The target is a VRR-NUC domain-containing protein. Its binding site is a largely helical surface that mixes hydrophobic and acidic side chains, bordered by a basic loop near the N-terminus.

Target sequence: MTTKTSTKKGRSGPEEQQQIAFFDYCNYMTLATKNMAYSLAFHIGNERKASIQRRIMMKRAGVKKGVPDICVPVPNDKYHALYIEMKIKPNRLSPEQADYLRHLNQCGNYAVVAWSADEAIETLEKYLHNKL

Starting minibinder, 88 residues: SKAEVIAKYIAYSPAILSAFIAIMKADKKGKKKEKKALKKVVKKAEKFIKEEEEEEEDDDIDEEERELLNALTPSLTVAKIVIKRADQ

Co-folded model of the target and the binder:
Amino acid sequence: MTTKTSTKKGRSGPEEQQQIAFFDYCNYMTLATKNMAYSLAFHIGNERKASIQRRIMMKRAGVKKGVPDICVPVPNDKYHALYIEMKIKPNRLSPEQADYLRHLNQCGNYAVVAWSADEAIETLEKYLHNKL
Amino acid sequence: SKAEVIAKYIAYSPAILSAFIAIMKADKKGKKKEKKALKKVVKKAEKFIKEEEEEEEDDDIDEEERELLNALTPSLTVAKIVIKRADQ
């Protein structure tokens, strides 16, 4: 029988917690270094649950399936911008997410999956310092 | 208690940020000192969260307390990542 020890009742989901940790890092680095690249990182708020009529209008307004969670719109020596899709195992990329990342890469961006906040932060640091 | 959760959030959140900034500004020798300070704050905050989660099992905590604990948890994740990177 299950116990409720260390339950996640009332907590954000594991993926969201890692995403928040990534943006906390960005905020701290903005304050610590005054490098505005960290402050420009943002969450792409793409899909919302809504009525069918509202979803039709959202699609017409540019909401798209598969758009990554994170954008850092700062170029480095090789790429125009950084995009990161945050995932936690055992979750998988959807076909739409995989296609979107592939197309972003084809257009000269660096677009990847990160499987933790630590991995996402490592990617960000390598990206910003041209050490990919 | 709610008052205790609020007080600890107010204490730990700025302490984590302050230690983070100190690490980022320190030279190589200073980073070891500031890393130790950050580890101390993380340990205290983790202990507090664990104690509050044990109370949650005995009694329901209210939504405001839960929201504050949720807000502290990602900052601890960041702090642990920074500690790990300061060892490199």

All structures and binding effects described here are inferred by computation, not observed in experiments.

At the start, the binder's first helix lies against target residues Tyr25, Tyr28, Met29, Leu31 and Ala32. Its third helix runs from the target's Gly10 and Arg11, past Ala21, to Asp118 and Ile121. Each step mutates the parent, meaning the best design so far, and is compared with it.

Step 1 combines M24V and T77I, which are expected to help. In the first helix, Val24 keeps methionine's contacts with target Met29 and Ala32. In the third, threonine met only target Ala21, whereas Ile77 also reaches Gln17 and Gln18. The added hydrophobic surface may contribute, although the mutations are not tested separately. Both are carried forward.

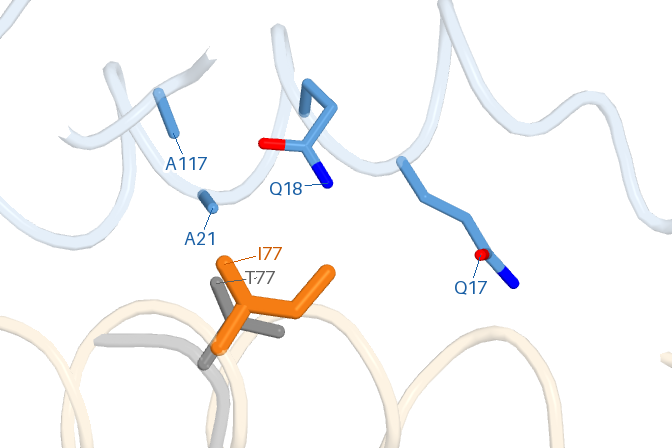
T77I beside target Gln17, Gln18, Ala21 and Ala117, with the old side chain gray, the new one orange and target residues blue. Throughout, dashed lines are the polar contacts of just the one model drawn; the description keeps to bonds found in a majority of the models.

In step 2, F20M, I81L and K84I are expected to hurt badly. The parent sets Phe20 against target Tyr25, Tyr28 and Met29, and Ile81 against Ala117, Asp118 and Ile121, while its Lys84 forms a salt bridge with Asp118. The variant cannot be placed reliably, so its contacts are unknown. Losing both an aromatic ring and a charge pair is a plausible cause.

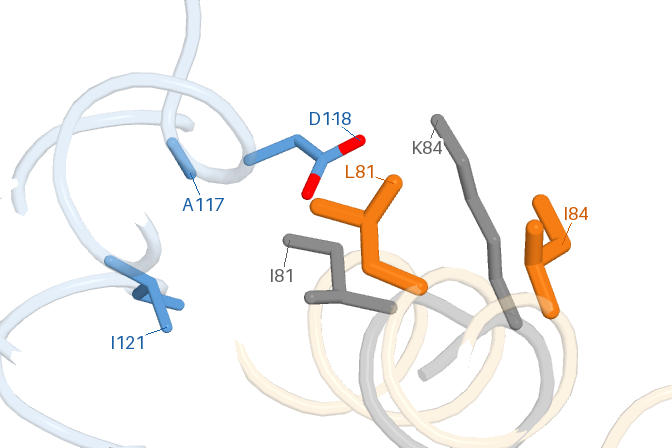
I81L and K84I laid onto the parent's pose, near target Ala117, Asp118 and Ile121.

Step 3 makes L17G and E67D, and the pair is expected to help. Binder Leu17 rested on target Tyr28, which glycine only grazes, and position 67 has no lasting target contact in either form. Elsewhere, binder Ile21 now meets target Leu31, and binder Val78 meets target Asp24. Removing leucine's bulk may let the helices settle closer. Both mutations join the parent.

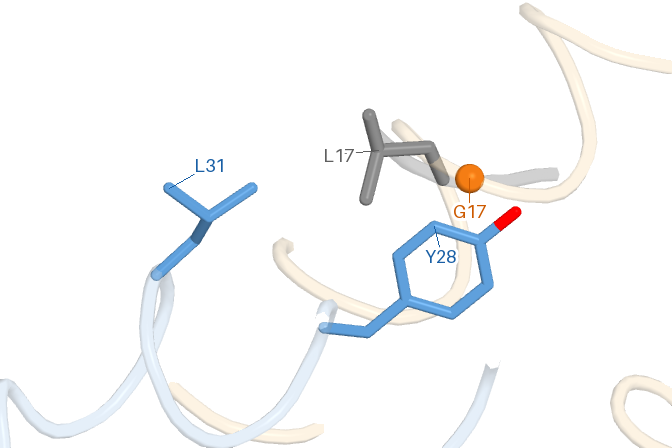
L17G near target Tyr28 and Leu31.

V24N, D59S and E63R, in step 4, are expected to hurt considerably. Polar Asn24 retains target Ala32 but loses Met29, a hydrophobic neighbor probably better suited to valine. Reversing the charge at binder position 63 removes a salt bridge to target Lys4. Loop position 59 stays clear of the target.

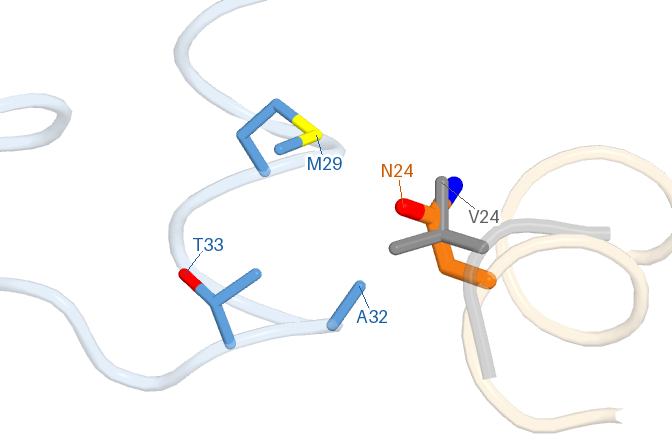
V24N beside target Met29, Ala32 and Thr33.

Step 5 introduces E65Q and L76Y, which are expected to hurt. Neither third-helix position engages the target before or after. Binder Pro74 loses target Gln17, while binder Glu56 and Leu69 gain Arg11. These indirect shifts do not clearly explain the result.

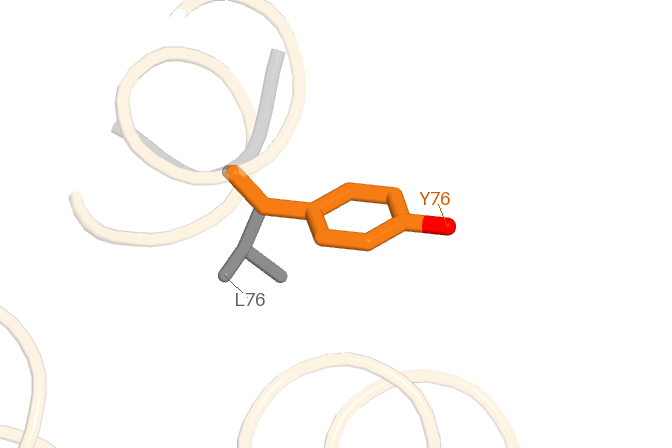
L76Y, with no target residue near enough to draw.

For step 6, D59G, N70D and S75K together are expected to help. Binder Ser75 only brushed target Asp24, whereas the longer, positive Lys75 forms a salt bridge with it and a hydrogen bond to Tyr28. Binder Asn70 grazed target Gln17, and Asp70 instead lies against the oppositely charged Arg11. Gly59 remains away from the target. Better charge matching is a likely explanation, and all three mutations are kept.

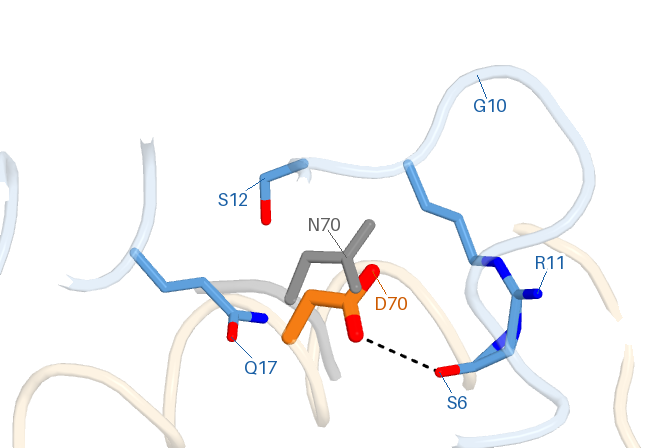
N70D among target Ser6, Gly10, Arg11, Ser12 and Gln17.

Step 7 pairs E53D with L76Y and is expected to hurt substantially. In the second helix, Asp53 gains a salt bridge to target Arg11 that glutamate lacked. Tyr76 again makes no stable contact, and binder Val78 loses target Asp24. L76Y is shared with step 5, so it may disturb the binder's own packing, but the contacts do not account for so large a loss.

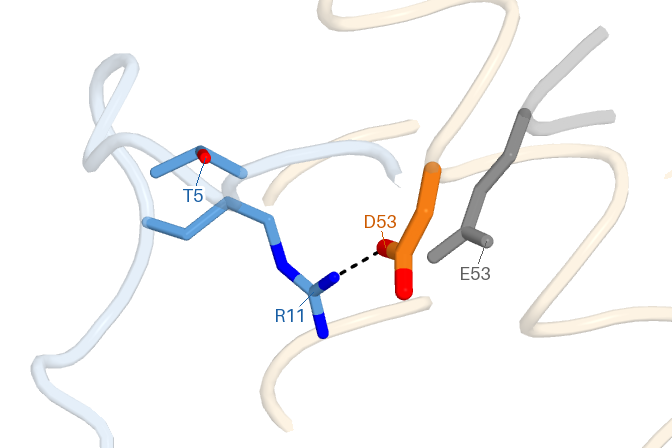
E53D near target Thr5 and Arg11.

In step 8, F20L, E57D and I77E are expected to hurt. Leu20 keeps target Tyr28 but gives up Tyr25 and Met29. Glu77 loses isoleucine's contact with target Gln17 and puts a charge beside nonpolar Ala21. Position 57 stays off the interface. Binder Lys75 also loses its salt bridge and hydrogen bond, suggesting a looser fit overall.

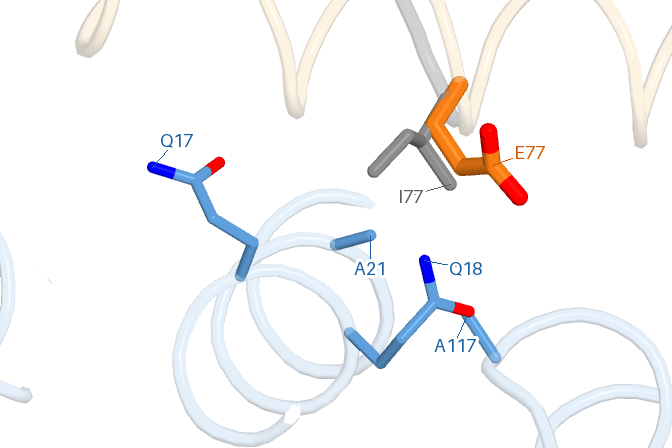
I77E beside target Gln17, Gln18, Ala21 and Ala117.

V5S and E56Y make up step 9 and are expected to hurt. Binder position 5 does not engage the target, and position 56 trades a glancing contact with target Lys4 for one with Arg11. Removing an acid near this basic loop may be unfavorable, as may the accompanying loss of the bridge from binder Lys75 to target Asp24.

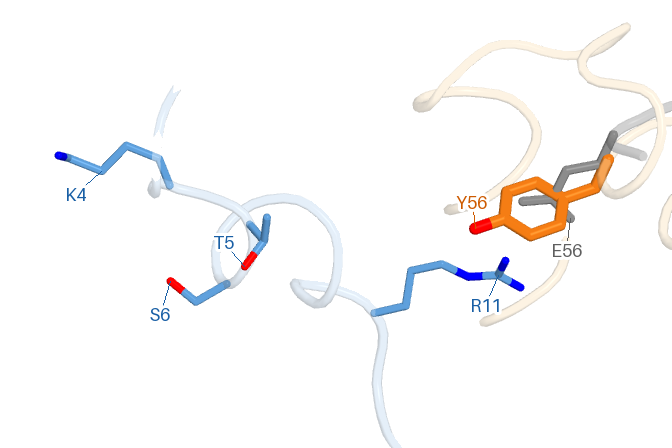
E56Y near target Lys4, Thr5, Ser6 and Arg11.

Step 10, with F20H and E53R, is expected to hurt. His20 touches the same target residues as phenylalanine, but its smaller, more polar ring may suit them less well. Arg53, like the glutamate before it, holds no target contact. Binder Val78 loses target Asp24 and Tyr28, and Lys75 loses its salt bridge.

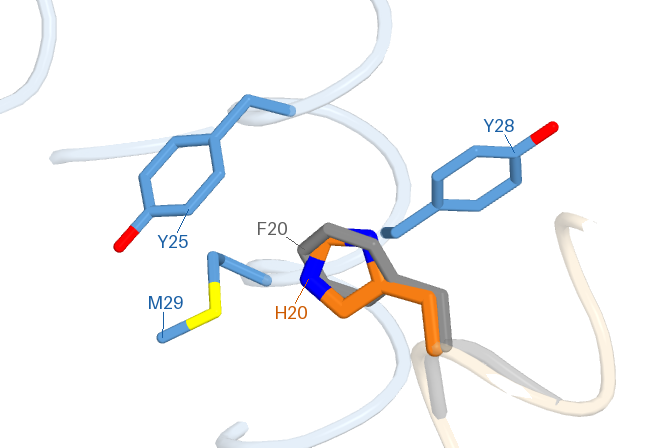
F20H against target Tyr25, Tyr28 and Met29.

Step 11 combines F20M, E53K and V78I, which are expected to hurt severely. Flexible Met20 retains only Tyr28 of the ring's target partners. The larger Ile78 gains target Ala21 but loses Tyr25, so neither mutated position now covers that tyrosine, a possible reason for the loss. Position 53 remains out of contact, and the binder's Lys75 bridge breaks.

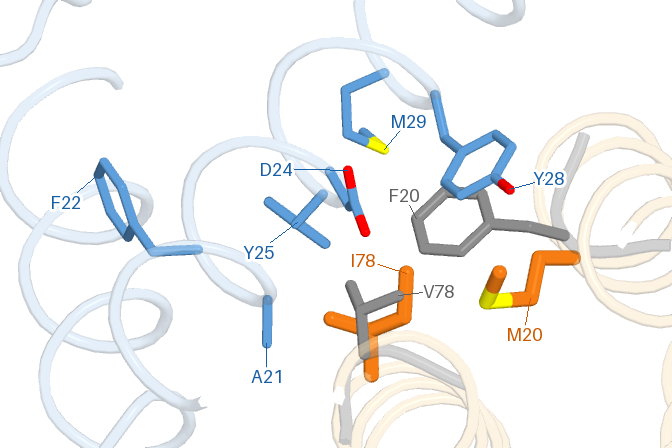
V78I and F20M with target Ala21, Asp24, Tyr25, Tyr28 and Met29.

In step 12, D70A, V78I and R85L are expected to hurt greatly. Ala70 gives up target Arg11, and Leu85 only skims target Tyr25, where arginine lay against Glu125. Ile78 keeps valine's partners and adds target Ala21. Removing two complementary charges could explain the outcome, although crowding at position 78 is also possible.

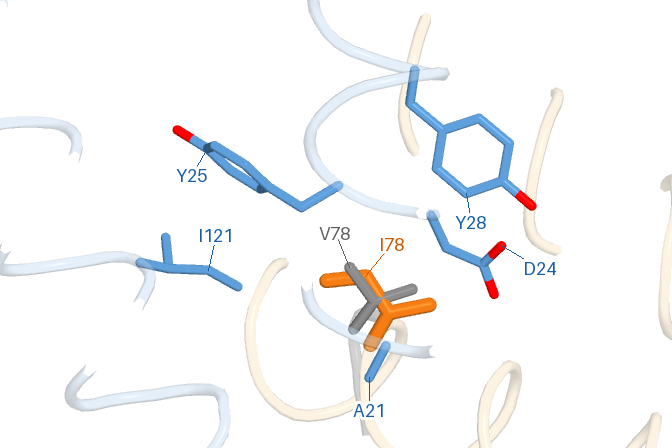
V78I among target Ala21, Asp24, Tyr25, Tyr28 and Ile121.

G17V, D70Q and I77L, in step 13, are expected to hurt. Val17 restores firm contact with target Tyr28, and Leu77 exchanges target Gln17 for Gln18. Neutral Gln70 leaves target Arg11 and only brushes Ser12 and Gln17. With the binder's Lys75 bridge also gone, weaker charge pairing may outweigh the added packing.

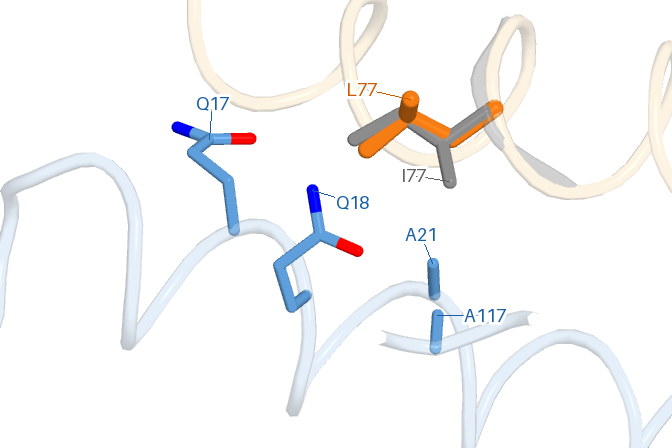
I77L beside target Gln17, Gln18, Ala21 and Ala117.

Step 14 joins F20L to D70V and is expected to hurt. Leu20 again loses target Tyr25 and Met29, while Val70 abandons Arg11 for faint contacts with Ser12 and Gln17. Binder Lys75 and Val78 both disengage from target Asp24. The lost ring, the lost charge or both could be responsible.

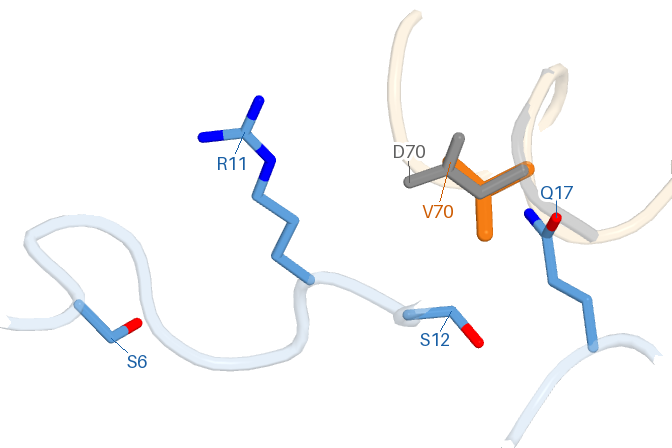
D70V near target Ser6, Arg11, Ser12 and Gln17.

In step 15, K25Q and E63D are expected to make little difference. Binder Gln25 keeps lysine's contact with target Ala32 and adds a hydrogen bond to its backbone. Asp63 bridges to target Lys8 and Arg11, whereas this parent's glutamate has no stable partner. Such peripheral polar contacts may gain little in competition with water, and the parent is retained.

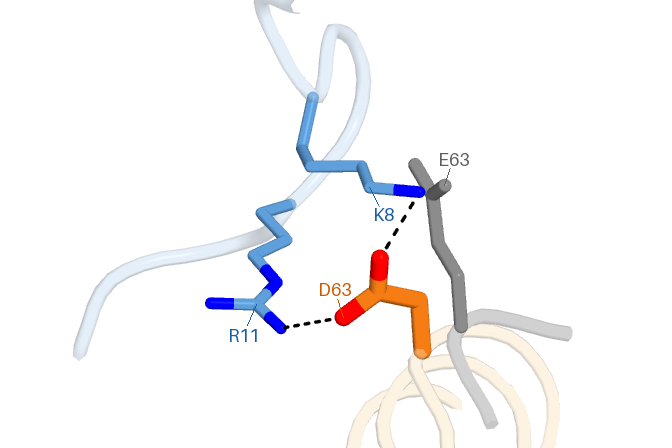
E63D with target Lys8 and Arg11.

Step 16 makes F20W and D70S, which are expected to hurt markedly. Trp20 still meets target Tyr25, Tyr28 and Met29, but binder Val78 loses Asp24 and Tyr28, as though the larger ring displaced the neighboring helix. Uncharged Ser70 touches target Arg11 and its surroundings only lightly.

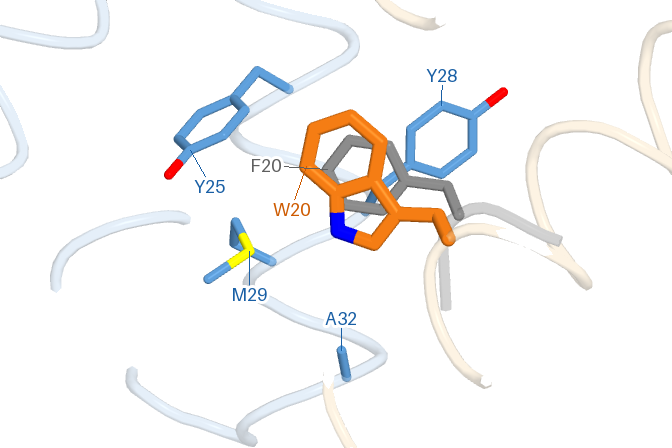
F20W against target Tyr25, Tyr28, Met29 and Ala32.

V24K, P74H and V78F, in step 17, are expected to hurt heavily. Binder Lys24 keeps target Met29 but loses Ala32. His74 gives up proline's contact with target Ala21 and hydrogen-bonds to Ser12, while Phe78 adds Ala21. The binder shifts, and its Ile21 and Lys25 leave the patch around target Ala32. The larger side chains probably cannot fit the original arrangement.

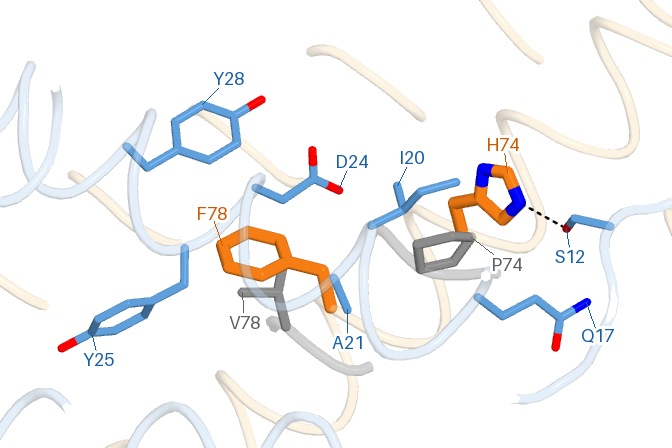
V78F and P74H with target Ser12, Gln17, Ile20, Ala21, Asp24, Tyr25 and Tyr28.

Step 18 brings F20I, T73V and P74Y, and is expected to hurt sharply. Binder Ile20 retains only target Tyr28, and Val73 loses threonine's contact with Gln17. Tyr74, like histidine, gains a hydrogen bond to target Ser12 but loses Ala21. Binder Lys75 forfeits both polar interactions, consistent with a bulky neighbor lifting this part of the helix.

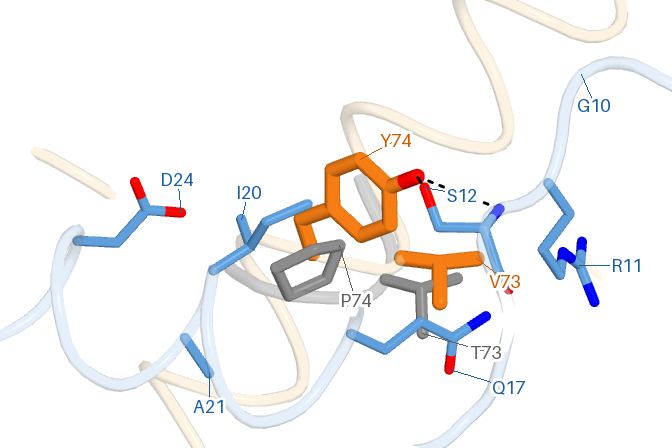
P74Y and T73V near target Arg11, Ser12, Gln17, Ile20, Ala21 and Asp24.

The best design overall comes from step 6 and carries L17G, M24V, D59G, E67D, N70D, S75K and T77I. It is predicted to bind far better than the starting design, with a confidently modelled interface.

Final sequence: SKAEVIAKYIAYSPAIGSAFIAIVKADKKGKKKEKKALKKVVKKAEKFIKEEEEEEEDGDIDEEERDLLDALTPKLIVAKIVIKRADQ

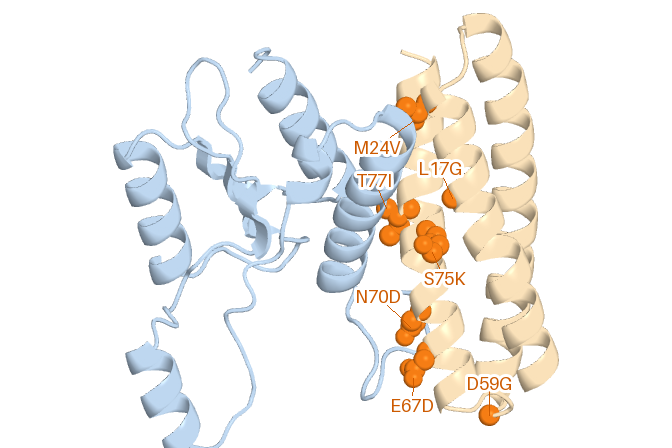
The final complex, with the target pale blue, the binder pale orange and side chains that differ from the start as orange spheres.

The predictions favor a close hydrophobic fit flanked by complementary charges, though every step changes several residues, so individual preferences remain inferences. In the binder's first helix, they favor phenylalanine at 20 against target Tyr25, Tyr28 and Met29, aliphatic side chains at 21 and 24 around target Ala32, and minimal bulk at 17. In the third, they favor compact Pro74 and Val78, Ile77 over target Ala21, and Ile81 against target Ile121. The preferred charges are binder Asp70 by target Arg11, Lys75 with Asp24, Lys84 with Asp118, and Arg85 by Glu125.

The same predictions argue against replacing binder Phe20, enlarging positions 74 or 78, putting polar residues at 24 or an acid at 77, neutralizing Asp70, and placing tyrosine at 76. Extra polar contacts with the target's N-terminal loop do not by themselves promise better predicted binding, and the central fit appears to matter more.